# Editing a minibinder against an SCP2 domain-containing protein

The starting design is a helical minibinder of 69 residues, set against a mostly helical surface of an SCP2 domain-containing protein from Betaproteobacteria.

Target sequence: MNAFPELPWFRAYAAALEKDADFRANCRWFRGRVAFRVDGQACTVAFDDGMVTGVEEGMQGAEYVLSAPRSCWDRLLHADITLLRLYRAGELDIRGRNTEIMKNWKALFWIAEGMKLVAGSGRKD

Starting binder sequence: MSEREREFRRSVEYHPFLTAFAEENGATPAEIDRIVELMIRILIHGDDEAQAELNALLDRLEARAEAAR

Predicted structure:
Amino acid sequence: MNAFPELPWFRAYAAALEKDADFRANCRWFRGRVAFRVDGQACTVAFDDGMVTGVEEGMQGAEYVLSAPRSCWDRLLHADITLLRLYRAGELDIRGRNTEIMKNWKALFWIAEGMKLVAGSGRKD
Amino acid sequence: MSEREREFRRSVEYHPFLTAFAEENGATPAEIDRIVELMIRILIHGDDEAQAELNALLDRLEARAEAAR
Repeated sequence: MNAFPELPWFRAYAAALEKDADFRANCRWFRGRVAFRVDGQACTVAFDDGMVTGVEEGMQGAEYVLSAPRSCWDRLLHADITLLRLYRAGELDIRGRNTEIMKNWKALFWIAEGMKLVAGSGRKD
Repeated sequence: MSEREREFRRSVEYHPFLTAFAEENGATPAEIDRIVELMIRILIHGDDEAQAELNALLDRLEARAEAAR
């Protein structure tokens, strides 16, 4: 089992996204580097044409930064709650250029939903 | 209207990035309404034409604001 938010977890995340039809359908045009910041720790996932092209520790070159405490991420991963609900509640922060966030709002939603694919590694996926 | 559609619509109508964008670029109420309509079509219907139109509209509004400054 790969431990969130360690680098191997995000490599498993990338592999899961590549096989997910909903992600492919909704994010096929997305290009950018998305950092996932969990308290004082971060990994960045790079996308091109909706495909993951890189997974790295840290926030280098991140165009979008999703930031929250670990407990908030645990809710996103394991509960029936969405990025949108957590953002509106003020528990998760989204940083980036306003124009680019608006253009890619749908993609950011599905990028976060895709994390649930890995979190279901327990008894039922 | 499904629960997901309702969630998406609300996320667009009270979108803090839209408010910030409109202030920065002087978007009119009509332009704001158009942005909202396009974002909802993209989010709910996967409308590629709406996506292209949104991208062009946002770029045009930024360019207009830059020229005015």

At the centre, binder F17, L18, F21, M39 and L43 gather around target M102 and W105, while binder P16 rests on target Y87. To one side, the binder's first helix lies across target L84 and F109. To the other, its fourth helix offers acidic side chains to target R28, R97 and K103.

All structures and binding effects here come from computation, not measurement. Each candidate is made from, and compared with, the best design so far, called the parent sequence.

1. If our budget covers only candidates that improve binding, does F8Y/N55Q qualify? Prediction: it doesn't; binding falls sharply. In helix 1, binder F8 lies against target L84 and F109, but tyrosine finds no lasting contact, perhaps because its hydroxyl suits that oily patch poorly. Binder E7 also leaves target L84. In helix 4, Q55 touches target K103 as asparagine does. The edits arrive together, so neither can take the blame alone.

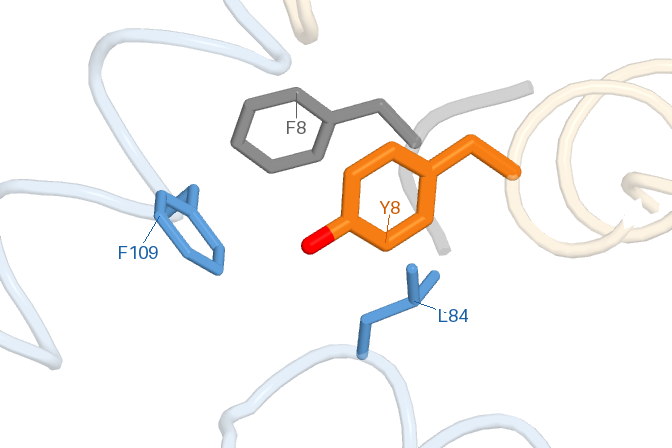
F8Y beside target L84 and F109, with the old side chain in gray, the new one in orange and target residues in blue. In every panel, a dashed line is a polar contact in that particular model; a bond that most other predictions lack is treated as absent in the text.

2. Would you expect E7R/N55D to destabilise the complex? Prediction: yes, it is likely much less stable. Binder E7 hydrogen-bonds to target T82 and touches L84, and arginine keeps neither contact. An aspartate at binder position 55 might seem a natural partner for target K103, yet it only grazes the lysine. Either change could contribute to the loss.

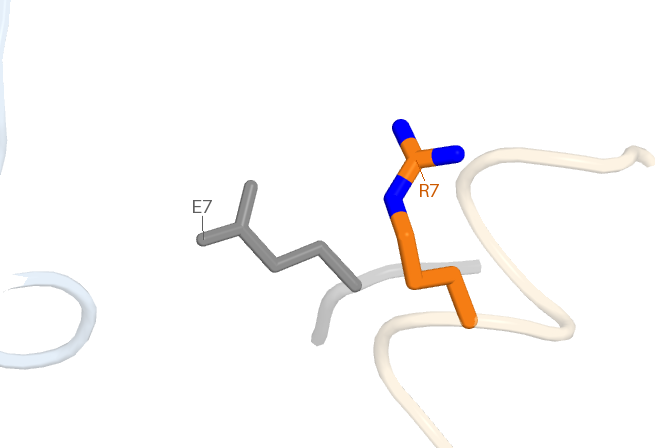
E7R, with the old binder laid onto the new pose.

3. Does M39V make this binder stickier to the target? Prediction: no, less sticky. From helix 3, binder M39 reaches target M102 and W105, whereas valine reaches only W105. Helix 1 also loses contacts with target T82, L84 and F109. A short, branched side chain probably cannot fill the space that flexible methionine occupies.

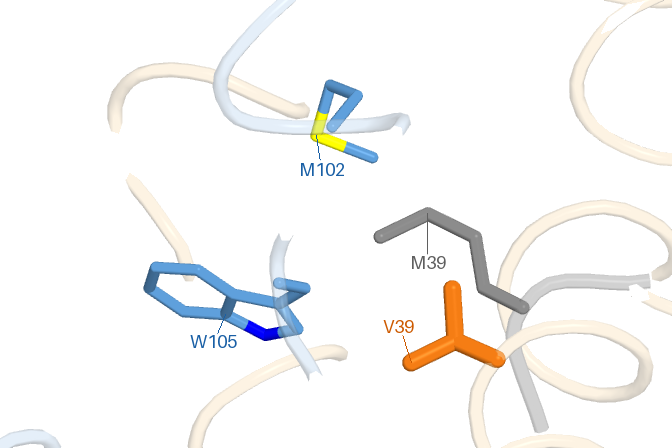
M39V with target M102 and W105.

4. Does R4F earn a place on a budget reserved for better binding? Prediction: it doesn't; binding is flat. Binder R4, early in helix 1, has no steady partner in this parent sequence. Phenylalanine settles against target F109, but binder E7 loses its hydrogen bond to target T82. The gain and loss may offset each other.

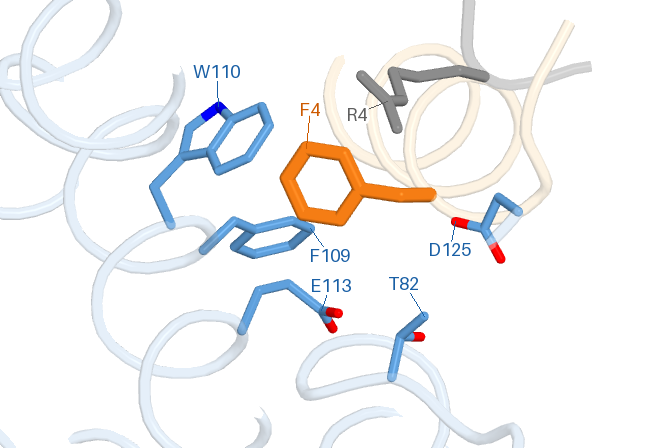
R4F near target T82, F109, W110 and E113, with the old binder laid onto the new pose.

5. Should F17Y destabilise the complex? Prediction: no, stability likely stays about the same. Binder F17, in helix 2, sits among target Y87, I94, N98, I101 and W105. Tyrosine keeps these neighbours and adds hydrogen bonds to target Y87 and the I94 backbone. Those bonds may only repay the cost of taking a hydroxyl out of water.

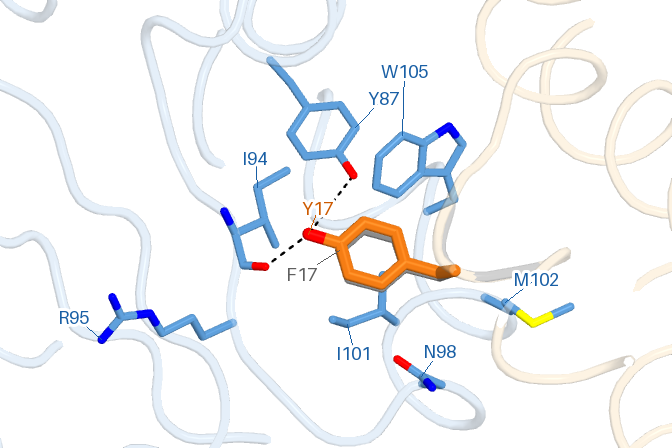
F17Y among target Y87, I94, N98, I101 and W105.

6. Is the binder stickier with R10A? Prediction: yes, stickier. Binder R10, in helix 1, holds its positive charge close to that of target R88. Alanine rests against R88 without any charge, so relief of repulsion is the likely explanation. The gain comes even though binder E7 slips off target L84. R10A is carried forward into the parent sequence.

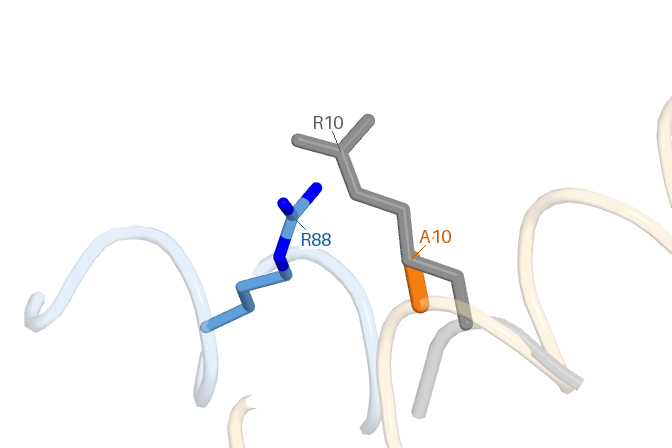
R10A beside target R88.

7. If we pay only for stronger binding, does Y14D qualify? Prediction: it doesn't; binding is essentially unchanged. Binder Y14, in the loop after helix 1, only brushes target R88, while aspartate forms a salt bridge with it. Water competes well for charged groups, which may explain why this pairing brings no clear benefit.

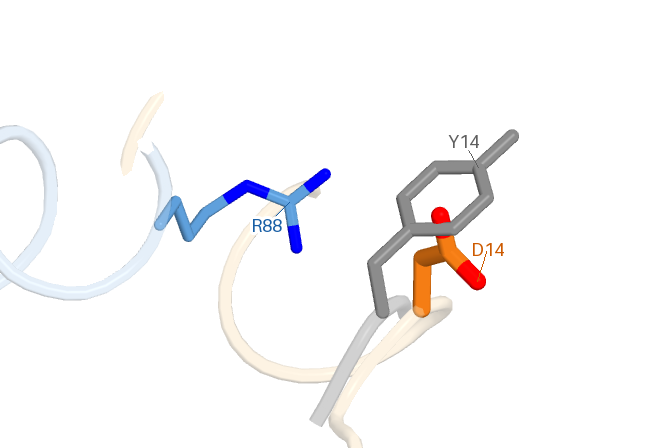
Y14D beside target R88.

8. Would you expect N55R to make the complex less stable? Prediction: yes, and by a large margin. Arginine preserves the contact of binder N55 with target K103, reaches target W29 and hydrogen-bonds to target N104. These added contacts do not explain the loss. One plausible cause is the new positive charge beside target K103.

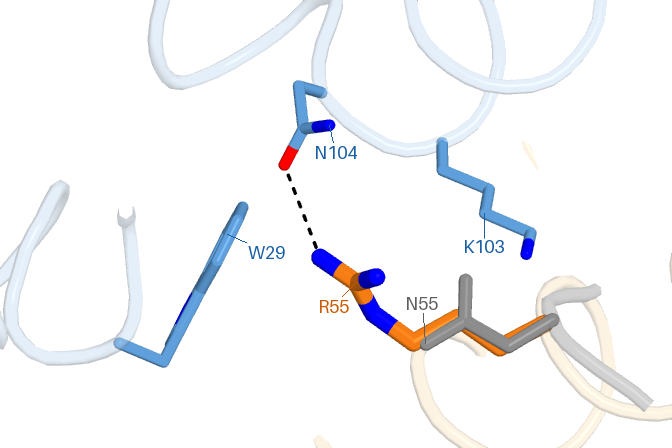
N55R with target W29, K103 and N104.

9. Does P16W/L54R make the binder stickier? Prediction: no, far less sticky. Binder P16 begins helix 2 against target Y87, and binder L54, in helix 4, lies at the fringe of target M102 and K103. The candidate cannot be placed reliably on the target, so its contacts are unknown. Losing the proline, adding a charge near the target's lysine, or both could be responsible.

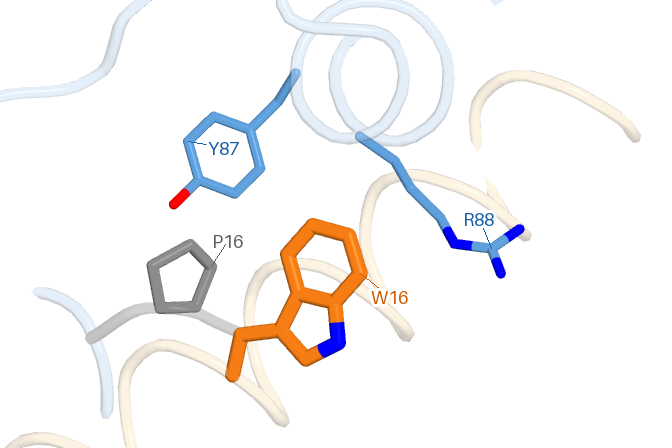
P16W near target Y87 and R88, with the candidate laid onto the earlier design's pose.

10. With room only for improvements, does S11A make the cut? Prediction: it doesn't; binding goes down. Binder S11, in helix 1, touches target L84 and hydrogen-bonds to target W105. Alanine cannot make that bond and scarcely reaches L84. The serine hydroxyl appears to be useful, probably because it gives the tryptophan's ring NH a partner.

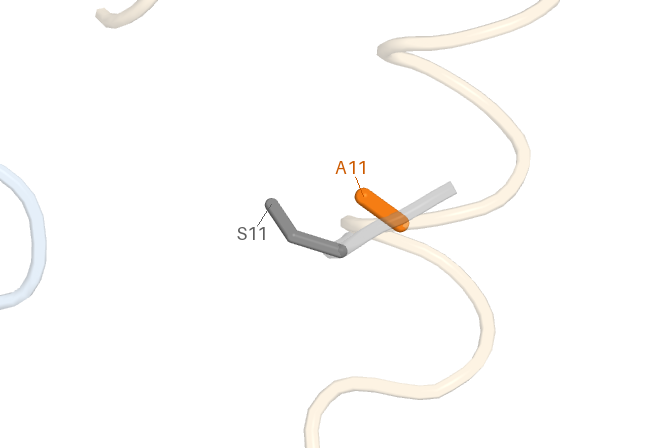
S11A, with the old binder laid onto the new pose.

11. Is P16L likely to destabilise the complex? Prediction: yes, severely. Leucine might seem able to replace binder P16 against target Y87, but no dependable bound arrangement emerges. This time the proline edit stands alone. Hydrophobic character is apparently insufficient, and the compact ring or its restraint on the start of helix 2 may be what matters.

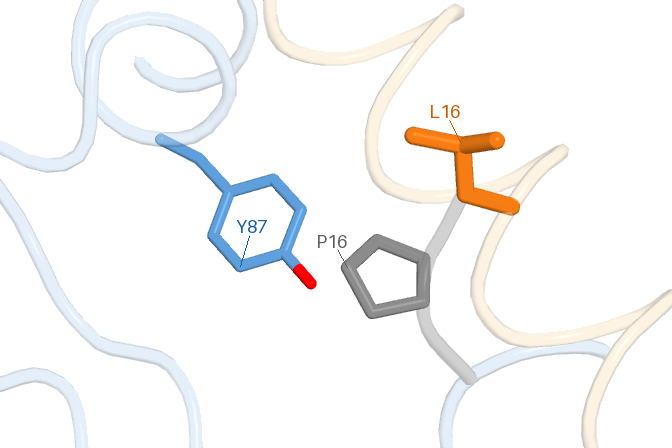
P16L near target Y87, with the candidate laid onto the earlier design's pose.

12. Does N55W give a stickier binder? Prediction: no, about equally sticky. Tryptophan stays against target K103 and hydrogen-bonds to its backbone, while binder Q51 gives up its own bond to that backbone. This looks like an exchange of partners with little net gain. It also suggests that bulk alone does not explain the N55R result.

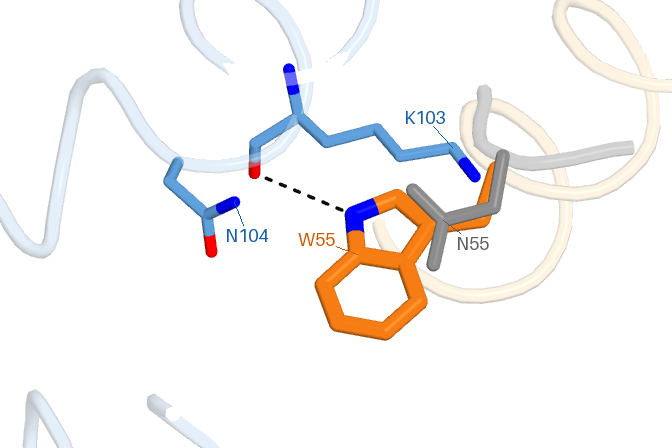
N55W with target K103 and N104.

13. Does E24Y qualify if only better binding justifies the expense? Prediction: it doesn't; binding stays level. Binder E24, in helix 2, makes only glancing contact with target N98, and tyrosine finds no steady partner. With so little engagement before or after, there seems to be little to gain or lose.

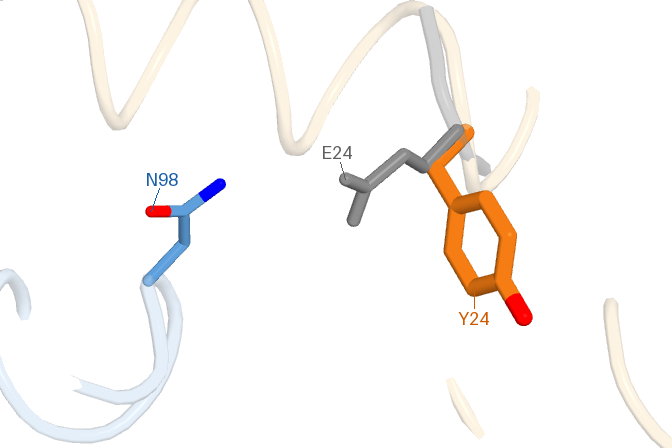
E24Y near target N98.

14. Would you expect F17T/V36K to destabilise the complex? Prediction: no, it is likely stabilised greatly. Binder T17 gives up the phenylalanine's contacts with target I94 and W105, keeps N98 and I101, and hydrogen-bonds to target Y87 through both side chain and backbone. Binder F21 now reaches target N98 too. Binder position 36, in helix 3, has no steady target contact as valine or lysine. The contacts point toward threonine, but neither edit is tested alone, so the credit belongs to the pair. Both join R10A in the parent sequence.

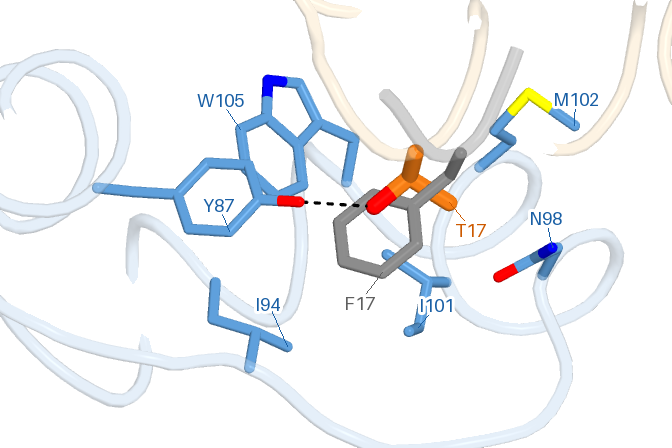
F17T among target Y87, I94, N98, I101 and W105.

15. Will P16K make the binder stickier? Prediction: no, much less sticky. A flexible, charged lysine replaces the proline that rests on target Y87, and the candidate has no trustworthy position on the target. Since uncharged leucine also fares badly here, the loss of proline is a likelier common cause than charge.

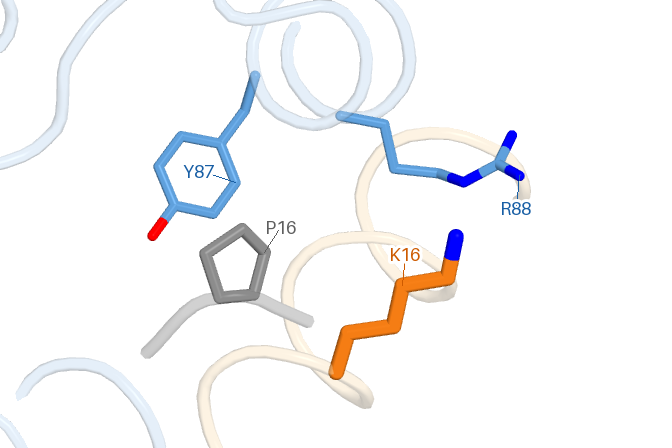
P16K near target Y87 and R88, with the candidate laid onto the earlier design's pose.

16. On a budget for improvements only, does R4N/N55Y qualify? Prediction: it doesn't; binding drops. In the current parent sequence, binder R4 leans on target F109, and asparagine loses that contact. Binder Y55, like the earlier tryptophan, bonds to the target K103 backbone in place of binder Q51. Binder F21 also leaves target M102, and binder L58 leaves target T99. The lost packing may explain the decline, though the share of each edit is unknown.

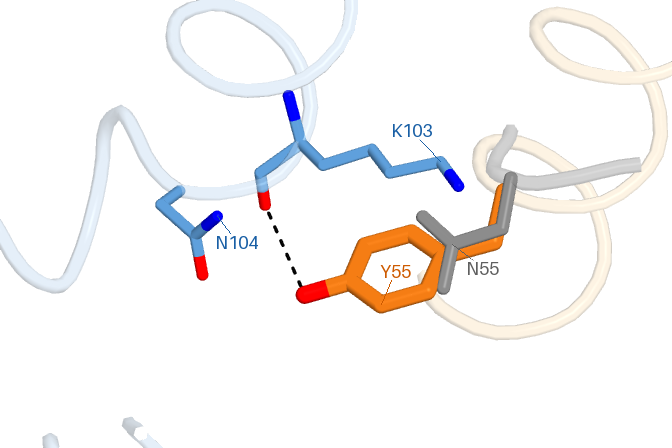
N55Y with target K103 and N104.

17. Should we expect F8Y/F21L to weaken the complex? Prediction: yes, it is likely destabilised. Binder Y8 keeps target F109 and hydrogen-bonds to target W110, but loses L84. In helix 2, L21 retains the phenylalanine's neighbours, target N98, T99 and M102, while binder T17 loses its backbone bond to target Y87. Both candidates containing F8Y lose its contact with target L84, which is suggestive, although each carries another edit.

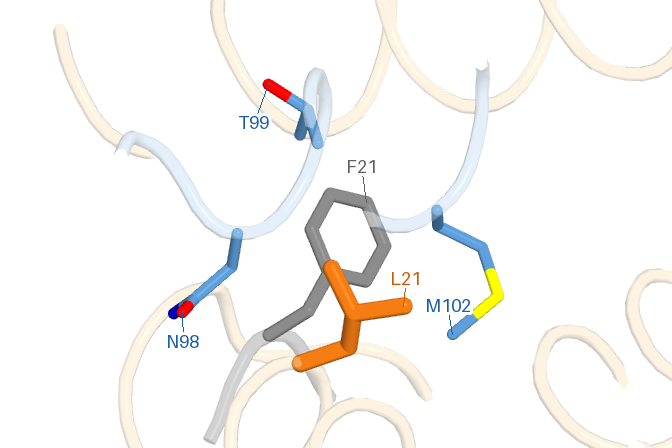
F21L with target N98, T99 and M102.

18. Is the binder any stickier with H15D/L43F? Prediction: no, it is less sticky. Binder H15, in the loop, and L43, in helix 3, both lie against target W105. Aspartate leaves it and merely skims target Y87, while phenylalanine keeps target K106 but trades W105 for L84 and F109. The hydrogen bond from binder S11 to W105 disappears too. Together, the edits probably leave this tryptophan too poorly enclosed.

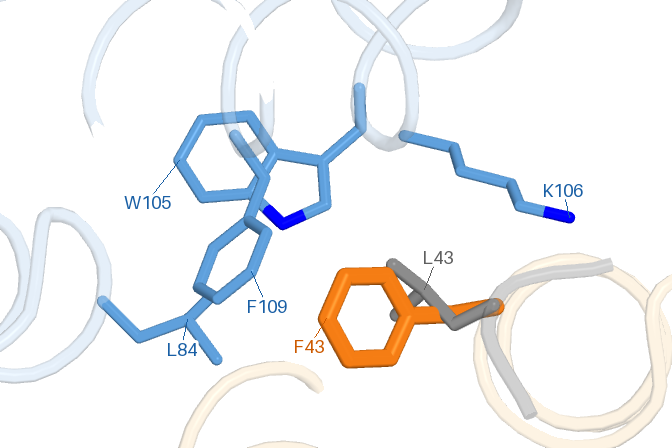
L43F with target L84, W105, K106 and F109.

The best design overall carries R10A/F17T/V36K. It is predicted to bind far better than the starting design, and its interface is modelled with confidence.

Final binder sequence: MSEREREFRASVEYHPTLTAFAEENGATPAEIDRIKELMIRILIHGDDEAQAELNALLDRLEARAEAAR

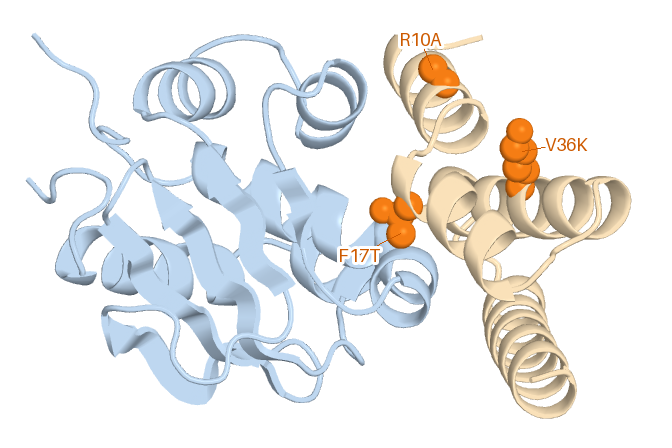
The whole final complex, with the target in pale blue, the binder in pale orange and the side chains changed by R10A/F17T/V36K as orange spheres.

What, then, does this target want from a binder? The predictions favor a largely hydrophobic centre around target M102 and W105, supplied by binder L18, F21, M39, L43 and L58, with H15 and the S11 hydroxyl completing the tryptophan's surroundings. Beside target Y87, they favor proline at binder position 16, followed by a small, hydrogen-bonding threonine at 17, at least when K36 accompanies it. The best design also keeps binder F8 on target L84 and F109, and binder E7 bonded to target T82.

Around this centre the target is positively charged. The predictions favor a small, neutral side chain at binder position 10, facing target R88, and tolerate asparagine or tryptophan at 55, beside target K103. Binder D59 and E62 form salt bridges with target K103 and R97, although no edit tests their worth.

The changes to avoid, by these predictions, are arginine at binder position 10 or 55, replacing P16, shortening M39 and removing the S11 hydroxyl. An added contact is not enough on its own: R4F, F17Y and Y14D all bring new interactions, yet each leaves predicted binding about where it is.